Side-chain changes in an antibody Fv designed against a Campylobacterales acyl carrier protein

A helical tyrosine, with a tryptophan beside it, formed the centre of the site on the target, an acyl carrier protein from Campylobacterales. All structures and all gains or losses in binding were computed, and none was checked by experiment. Residues are numbered sequentially along each chain, not by an antibody scheme.

Target sequence: MDKQEFNELLKRVNLTKKEFAELVGVLPTSVNNWGSSQNIPYWVETWLLNYEKSNRYEKIKELTKDI

Starting design: VH: QVQLVQSGGGVVQPRRSLRLSCAASGFTFSDYEMHWVRQAPGKGLEWVAVILYDGSSKYYADSVKGRFTVSRDNSKNTLYLQMNSLRAEDTSVYYCARNLQSLFSPNLYLGAFGTWGQGTLVTVSS VL: QPVLTQPPSASGSPGQRVTISCSGSSSNIGVLGVNWYQQLPGTAPKLLIYSNDKRPSGVPDRFSGSKSGTSASLAISGLQSEDEAVYYCAALDDSRDSGLVFGGGTKLTVL

In silico complex, binder last:
């Protein structure tokens, strides 16, 4: 995953880099370096994909909780 | 029972190729990222590769980039490692491993390998 | 040369408590936590601890983990002869291409 793909995925899940760093618990400076001075770690893509699908599941669960 | 059963190891000469297989059973294979980890004789563990759920995203350790290809066939519940341009330093026991938790866990913890294959020895020697 | 540093060996007598250390950095253990594996001779690694201090099902509570800053510790209480193994720490890393790193391993001898 390159820097452009990372930025697009963050936008798709409605997270800023700062919000992502806080949720995962990584340093903001590490996130700023990804896709420029560092390659992006493998787990970043997996985490964001899981976050996106977990949010969709929780929204469906909330909308259907009384059925 | 959750199982990973490996095959495909052996002795090969340098610059040759070998393909490892890891057959999964007892869980929904397509819900899990799959990893390869290796261990040189008498040495520690080294992470090699990961392939995500649908097989579209793959990541490699620098030591194997451009030579190894990880793949999966979700219809056959099988993980593969294609090893090309083999070197003596690739001599290792190769393990397939599954993350402890499935993809859609609300509090997913990544990089904890709860299930391992039995290991397959690859020896690269002339 | 491993990213995570462990002592190469440790020892204890049956019934004692042993600890195994793992030193990392703010790029891994400090923010992403630590996992521990046991490897018995001739076998695949087995997950003992994940997310610093959590035990998977089937792991006895005499195995415990902790983290302080950028370092982690595995503790084994009530030491048994079957605990003789190599123990590895592992962590996600936010600064490396691989994103996952192992310690060099600690060989535990039960005296």

In the starting model, that tyrosine, target Tyr42, lay against heavy-chain His35, Val50 and Tyr59 and light-chain Leu92. Target Trp43 met heavy-chain Leu110 and light-chain Leu32 and Leu92. Heavy-chain Ser57 and Tyr59 hydrogen-bonded to target Glu45, while CDR-H3 reached along the helix to target Asn50 and Lys53.

The first variant carried light-chain L92Y, and predicted binding was weaker than for the starting design. The tyrosine kept this CDR-L3 position's packing against target Tyr42 and Trp43 and added a hydrogen bond to Tyr42. However, hydrogen bonds from light-chain Asp93 to target Trp43 and from light-chain Asp94 to target Ser30 disappeared, suggesting that the larger ring displaced its own loop.

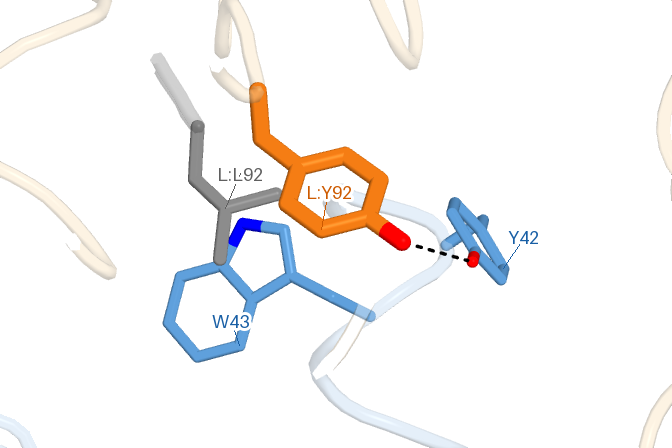
Light-chain L92Y is shown beside target Tyr42 and Trp43, with the old side chain gray, the new one orange and target residues blue. Each close-up shows one of several predicted models, with close polar atoms joined by dashes; the text counts only contacts that most of the models share.

Heavy-chain Y53R and L110V together were predicted to be neutral. In CDR-H3, valine retained the leucine's contacts with target Trp43, Thr46 and Trp47 and added Tyr42. In CDR-H2, arginine replaced a tyrosine that had no steady contact and brought a positive charge near target Lys53. A gain and a penalty may have cancelled, and the starting design remained the running best.

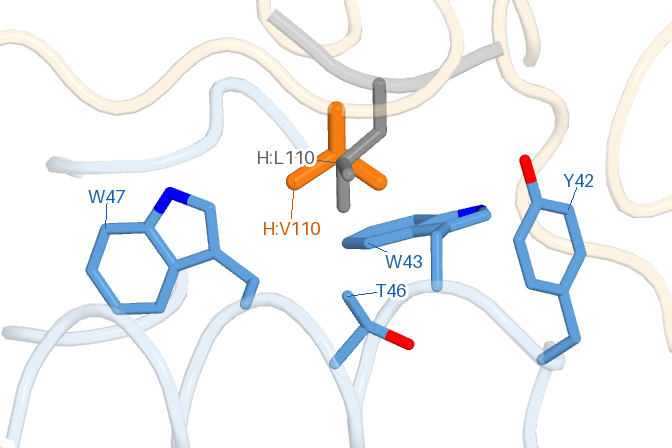
Heavy-chain L110V is shown with target Tyr42, Trp43, Thr46 and Trp47.

Combining heavy-chain V50L, Y59F and G111I made the modelled interaction much weaker, and the complex could not be placed reliably. All three original residues had bordered target Tyr42. Added bulk at positions 50 and 111 may have crowded that ring, and phenylalanine lacks the hydroxyl for bonding to target Glu45, but these effects could not be separated.

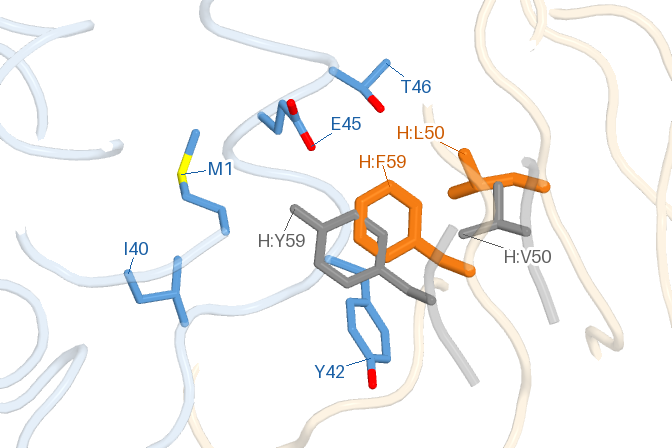
Heavy-chain Y59F and V50L are shown with target Met1, Ile40, Tyr42, Glu45 and Thr46.

For heavy-chain Y59M with light-chain L32W and G99L, the predicted effect was strongly negative. Heavy-chain Tyr59 had engaged target Tyr42 and Glu45, light-chain Leu32 had rested on target Val26 and Trp43, and light-chain Gly99 had grazed target residues 41 to 43. No dependable structure emerged to show what the replacements did.

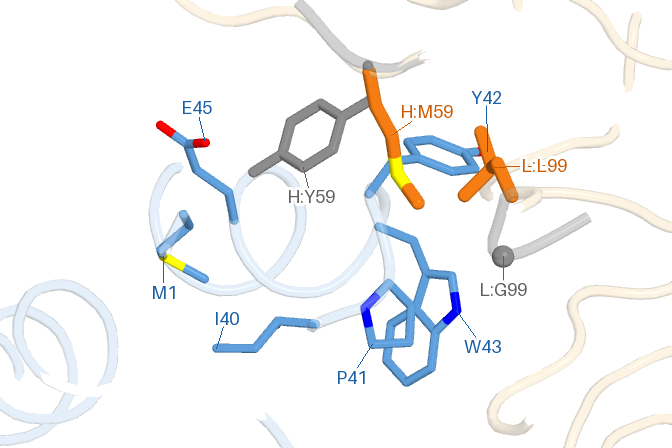
Heavy-chain Y59M and light-chain G99L are laid onto the earlier design's pose, near target Pro41, Tyr42, Trp43 and Glu45.

Light-chain S95N left predicted binding essentially unchanged. This CDR-L3 serine only brushed target Gln38, and asparagine made similarly faint contact with target Ser30 and Gln38, as expected of a position at the rim of the interface.

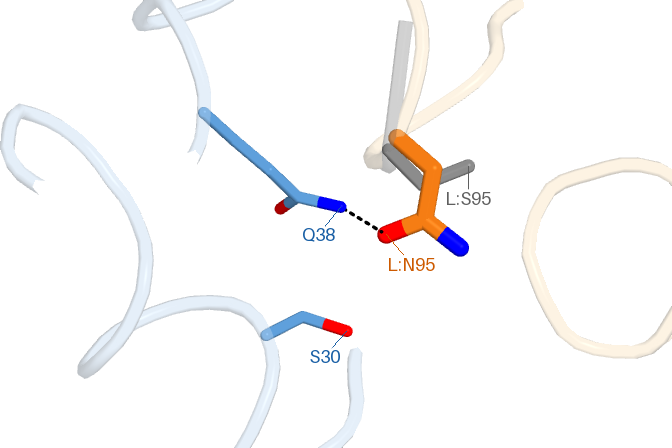
Light-chain S95N is shown with target Ser30 and Gln38.

Heavy-chain E33Y with L108G was predicted to be highly deleterious. Glu33 in CDR-H1 had hydrogen-bonded to target Thr46, and Leu108 in CDR-H3 had leaned on target Asn50. The variant had no well-defined binding mode, so the bulky ring, the missing leucine side chain or both could have been responsible.

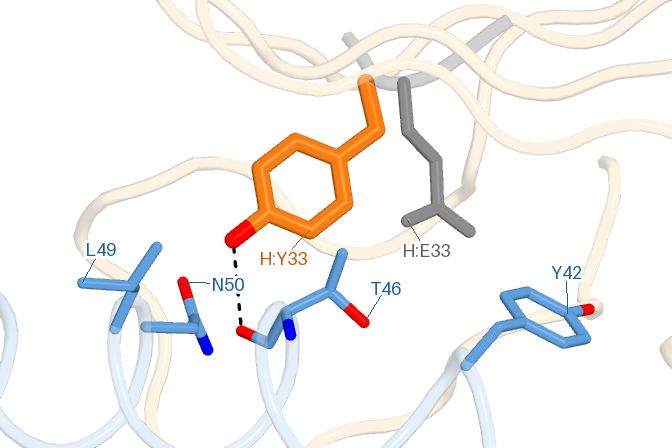
Heavy-chain E33Y is shown with target Tyr42, Thr46, Leu49 and Asn50.

With light-chain G99S alone, predicted binding was stronger. Where glycine had scarcely reached the target, serine packed against target Pro41 and Tyr42 and hydrogen-bonded to the Tyr42 backbone. Heavy-chain Glu33 also gained a hydrogen bond to that tyrosine. A small polar side chain apparently filled a gap beside CDR-L3 while satisfying a main-chain group. This variant became the running best.

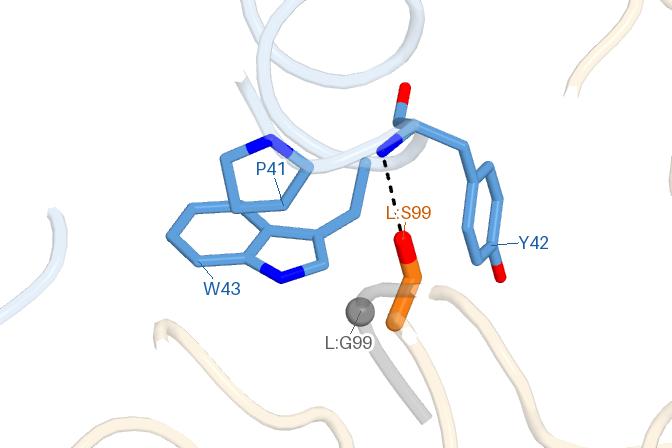
Light-chain G99S is shown with target Pro41, Tyr42 and Trp43.

On this new background, light-chain D94S was predicted to be neutral and was not retained. The aspartate now made only glancing contacts, whereas serine formed backbone hydrogen bonds with target Trp34 and Gln38. Those bonds brought no evident advantage, although the negative charge appeared dispensable.

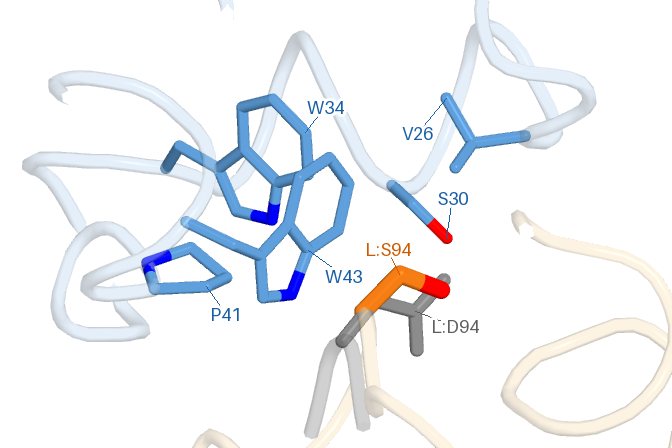
Light-chain D94S is shown with target Val26, Ser30, Trp34, Pro41 and Trp43.

Heavy-chain E33Y paired with L110K had a large negative predicted effect and gave no trustworthy docked arrangement. In the running best, heavy-chain Glu33 bonded to target Tyr42, and heavy-chain Leu110 covered target Trp43, Thr46 and Trp47. Burying a lysine charge on that largely nonpolar surface would probably be costly, but its share could not be distinguished from that of E33Y.

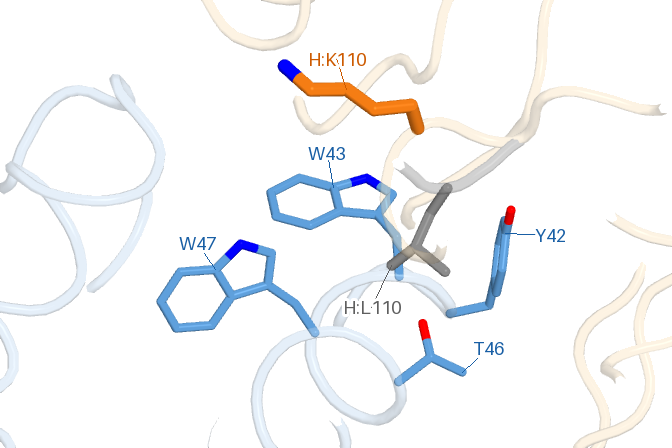
Heavy-chain L110K is laid onto the earlier design's pose, beside target Tyr42, Trp43, Thr46 and Trp47.

The modelled interaction became weaker with heavy-chain L103S and L108F, both in CDR-H3. Serine preserved the backbone hydrogen bond to target Asn50 but gave up the leucine's packing on target Leu49, Asn50 and Lys53. Phenylalanine still met target Asn50 and also reached Thr46. The packing lost at position 103 was a plausible cause, though neither change was tested alone.

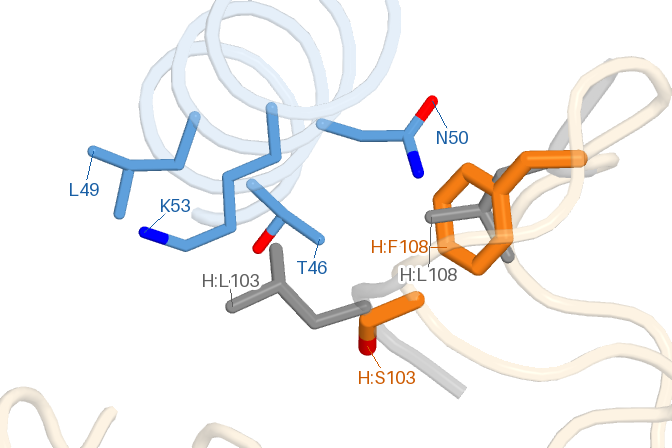
Heavy-chain L103S and L108F are shown with target Thr46, Leu49, Asn50 and Lys53.

Heavy-chain Q101H had no appreciable predicted effect. Although the position lay in CDR-H3, neither glutamine nor histidine made persistent contact with the target.

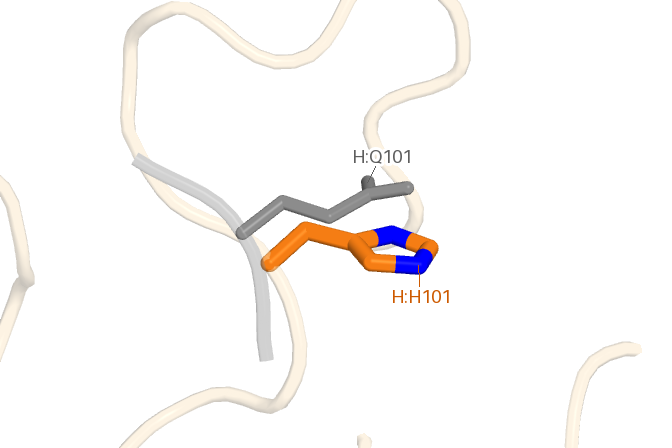
Heavy-chain Q101H is shown with no target residue near enough to be drawn.

Predicted binding was much weaker when heavy-chain E33Q accompanied light-chain D94W. Glutamine hydrogen-bonded to target Thr46 in place of Tyr42, and tryptophan packed against target Val26, Ser30 and Trp43, which the aspartate had only skimmed. Heavy-chain Tyr59 lost contact with target Pro41, as did light-chain Leu32 with target Val24. These modest shifts did not explain the size of the decline.

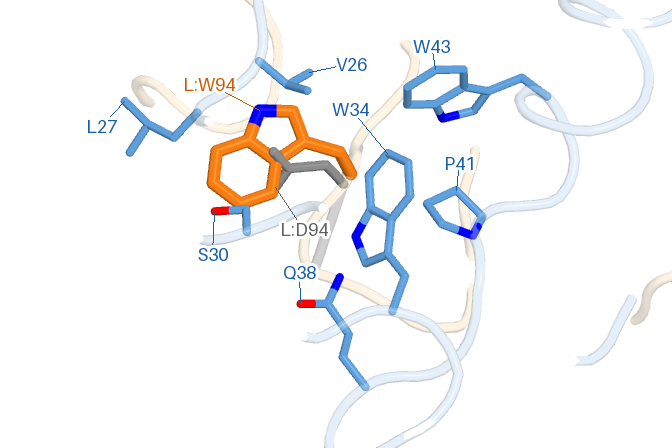
Light-chain D94W is shown with target residues including Val26, Ser30, Gln38 and Trp43.

Heavy-chain F104R with L110Y was predicted to be deleterious. The phenylalanine had lain against target Lys53, whereas arginine held no stable contact, perhaps because the like charges repelled. Tyrosine at position 110 kept target Thr46 and Trp47 and gained a hydrogen bond to Asn50, but it no longer covered Trp43.

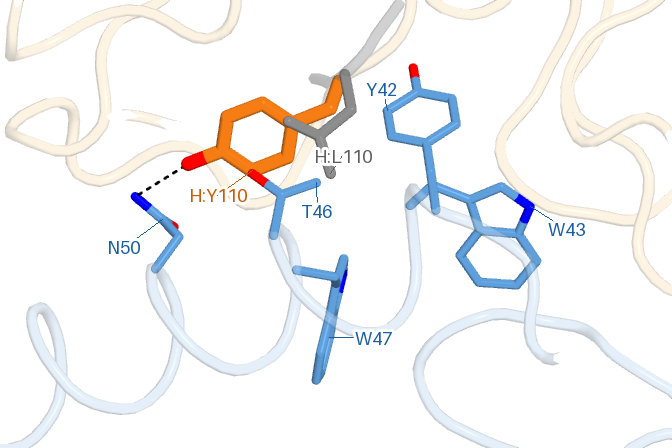
Heavy-chain L110Y is shown with target Tyr42, Trp43, Thr46, Trp47 and Asn50.

Tested alone, heavy-chain Y59M made predicted binding far weaker, leaving no reliable model of the complex. This CDR-H2 tyrosine had packed against target Pro41 and Tyr42 while hydrogen-bonding to target Glu45 and the Met1 backbone. Methionine offers neither a flat ring nor a hydroxyl, and losing both probably removed an anchor of the interface.

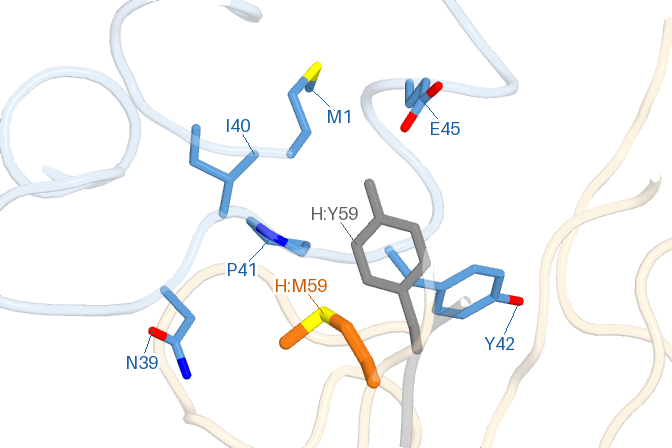
Heavy-chain Y59M is shown with target residues including Met1, Pro41, Tyr42 and Glu45.

Heavy-chain L110V together with light-chain L92I had a positive predicted effect. Valine kept target Trp43 and Thr46 and exchanged Trp47 for Tyr42, while isoleucine preserved the leucine's contacts with target Tyr42 and Trp43. Heavy-chain Glu33 and Leu52 also closed onto target Tyr42, although CDR-L1 lost some packing. The compact branched residues may have let the central ring settle more snugly. The pair entered the running best, with neither individually credited.

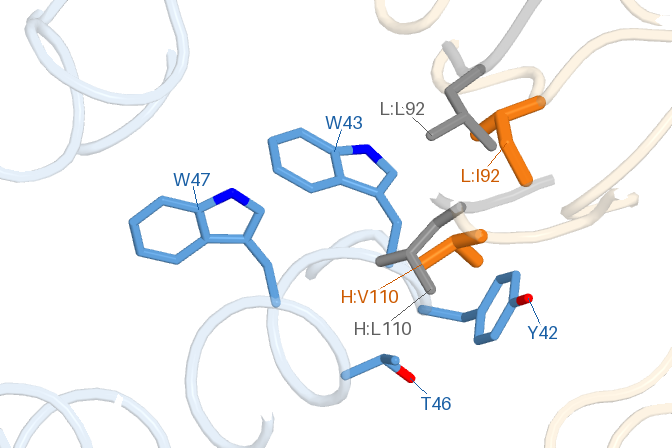
Heavy-chain L110V and light-chain L92I are shown with target Tyr42, Trp43, Thr46 and Trp47.

Light-chain I92L, D94S and S98T jointly strengthened the modelled interaction. The restored leucine still met target Tyr42 and Trp43. Serine traded the aspartate's contacts with target Pro41 and Trp43 for backbone hydrogen bonds to Trp34 and Gln38, while position 98 had no steady contact before or after. Light-chain Asp93 regained its backbone bond to target Trp43, and heavy-chain framework Trp47 reached target Tyr42. Since D94S alone had earlier been predicted neutral, a collective adjustment of CDR-L3 seemed plausible. All three changes were carried forward.

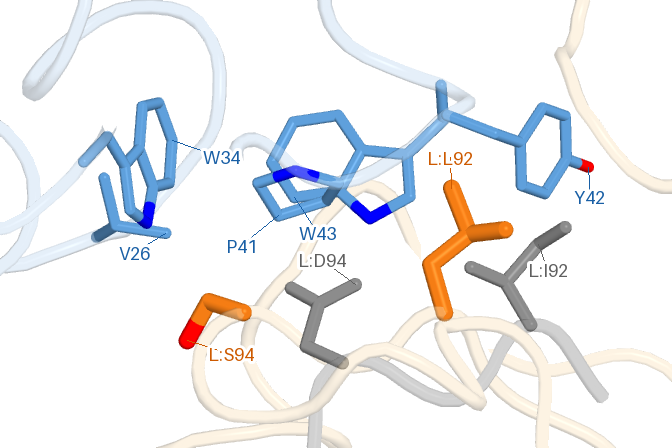
Light-chain D94S and I92L are shown with target Val26, Trp34, Pro41, Tyr42 and Trp43.

A variant bearing heavy-chain H35I and F104W and light-chain L92F was predicted to be strongly deleterious. Isoleucine nearly lost the histidine's contact with target Tyr42, whereas both new aromatic residues kept their predecessors' partners. Heavy-chain Val110 withdrew from target Tyr42 and Trp43. Packing around the central rings thus appeared disturbed, though no single change could be blamed.

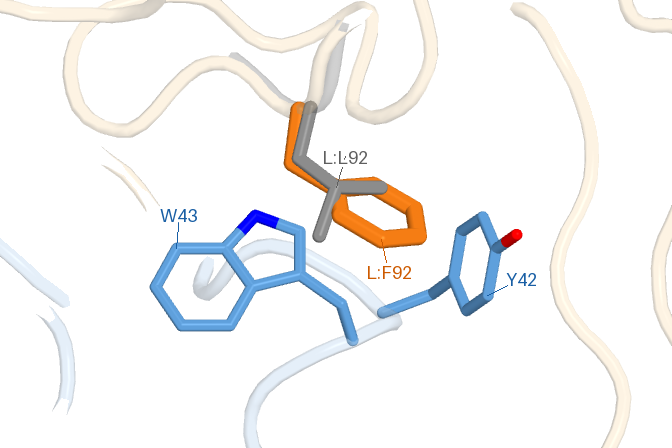
Light-chain L92F is shown with target Tyr42 and Trp43.

With light-chain L32P, the modelled interaction became far weaker. This CDR-L1 leucine had packed against target Val24, Trp43 and Trp47 and shared a backbone-to-backbone hydrogen bond with Val24. Proline maintained none of these contacts, probably because it is shorter, restricts the loop and has no amide hydrogen to donate.

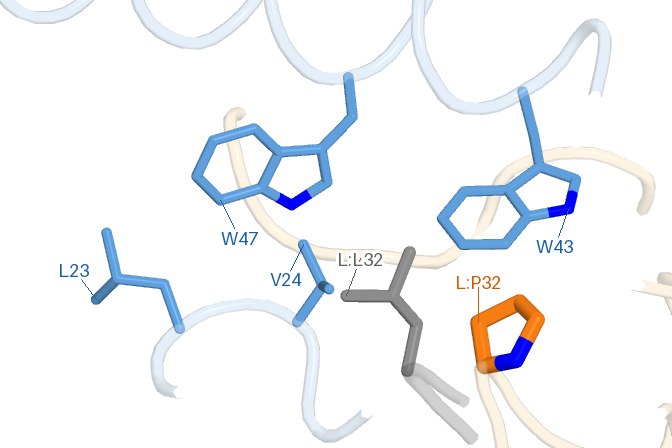
Light-chain L32P is shown with target Leu23, Val24, Trp43 and Trp47.

The best design overall carried heavy-chain L110V and light-chain D94S, S98T and G99S. Its predicted binding was much stronger than that of the starting design, and its interface was modelled with moderate confidence.

Final design: VH: QVQLVQSGGGVVQPRRSLRLSCAASGFTFSDYEMHWVRQAPGKGLEWVAVILYDGSSKYYADSVKGRFTVSRDNSKNTLYLQMNSLRAEDTSVYYCARNLQSLFSPNLYVGAFGTWGQGTLVTVSS VL: QPVLTQPPSASGSPGQRVTISCSGSSSNIGVLGVNWYQQLPGTAPKLLIYSNDKRPSGVPDRFSGSKSGTSASLAISGLQSEDEAVYYCAALDSSRDTSLVFGGGTKLTVL

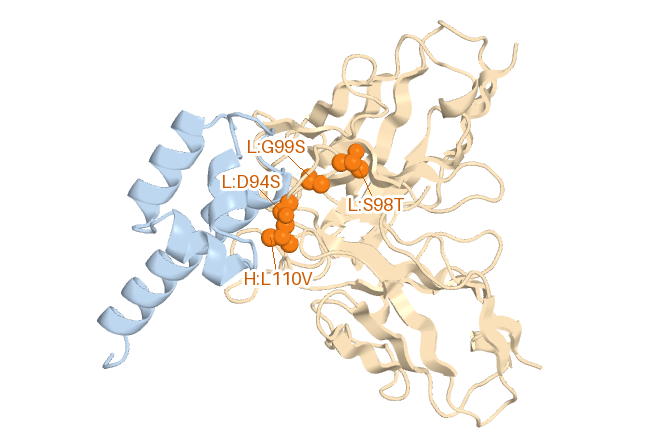
The whole final complex is shown with the target pale blue, the binder pale orange and side chains differing from the start as orange spheres.

Taken together, the predictions favored a binder that enclosed target Tyr42 and Trp43 with closely fitting side chains. They preferred aliphatic residues there, namely valine at heavy-chain 110, leucine or isoleucine at light-chain 92 and leucine at light-chain 32. Single changes gave the clearest support to that last leucine, to tyrosine at heavy-chain 59, bridging target Tyr42 and Glu45, and to serine at light-chain 99, bonding to the target backbone. Combined changes argued more tentatively for keeping heavy-chain Glu33 and His35 near the central tyrosine, and nonpolar heavy-chain Leu103, Phe104 and Leu108 along target Leu49, Asn50 and Lys53. A small serine sufficed at light-chain 94.

The predictions disfavored tyrosine at light-chain 92, proline at light-chain 32 and methionine at heavy-chain 59. Variants that included an aromatic ring at heavy-chain 33 or 110 or light-chain 92 or 94, or a positive charge at heavy-chain 104 or 110, also fared poorly. Around the target's central aromatic pair, the models favored small adjustments of fit over added bulk.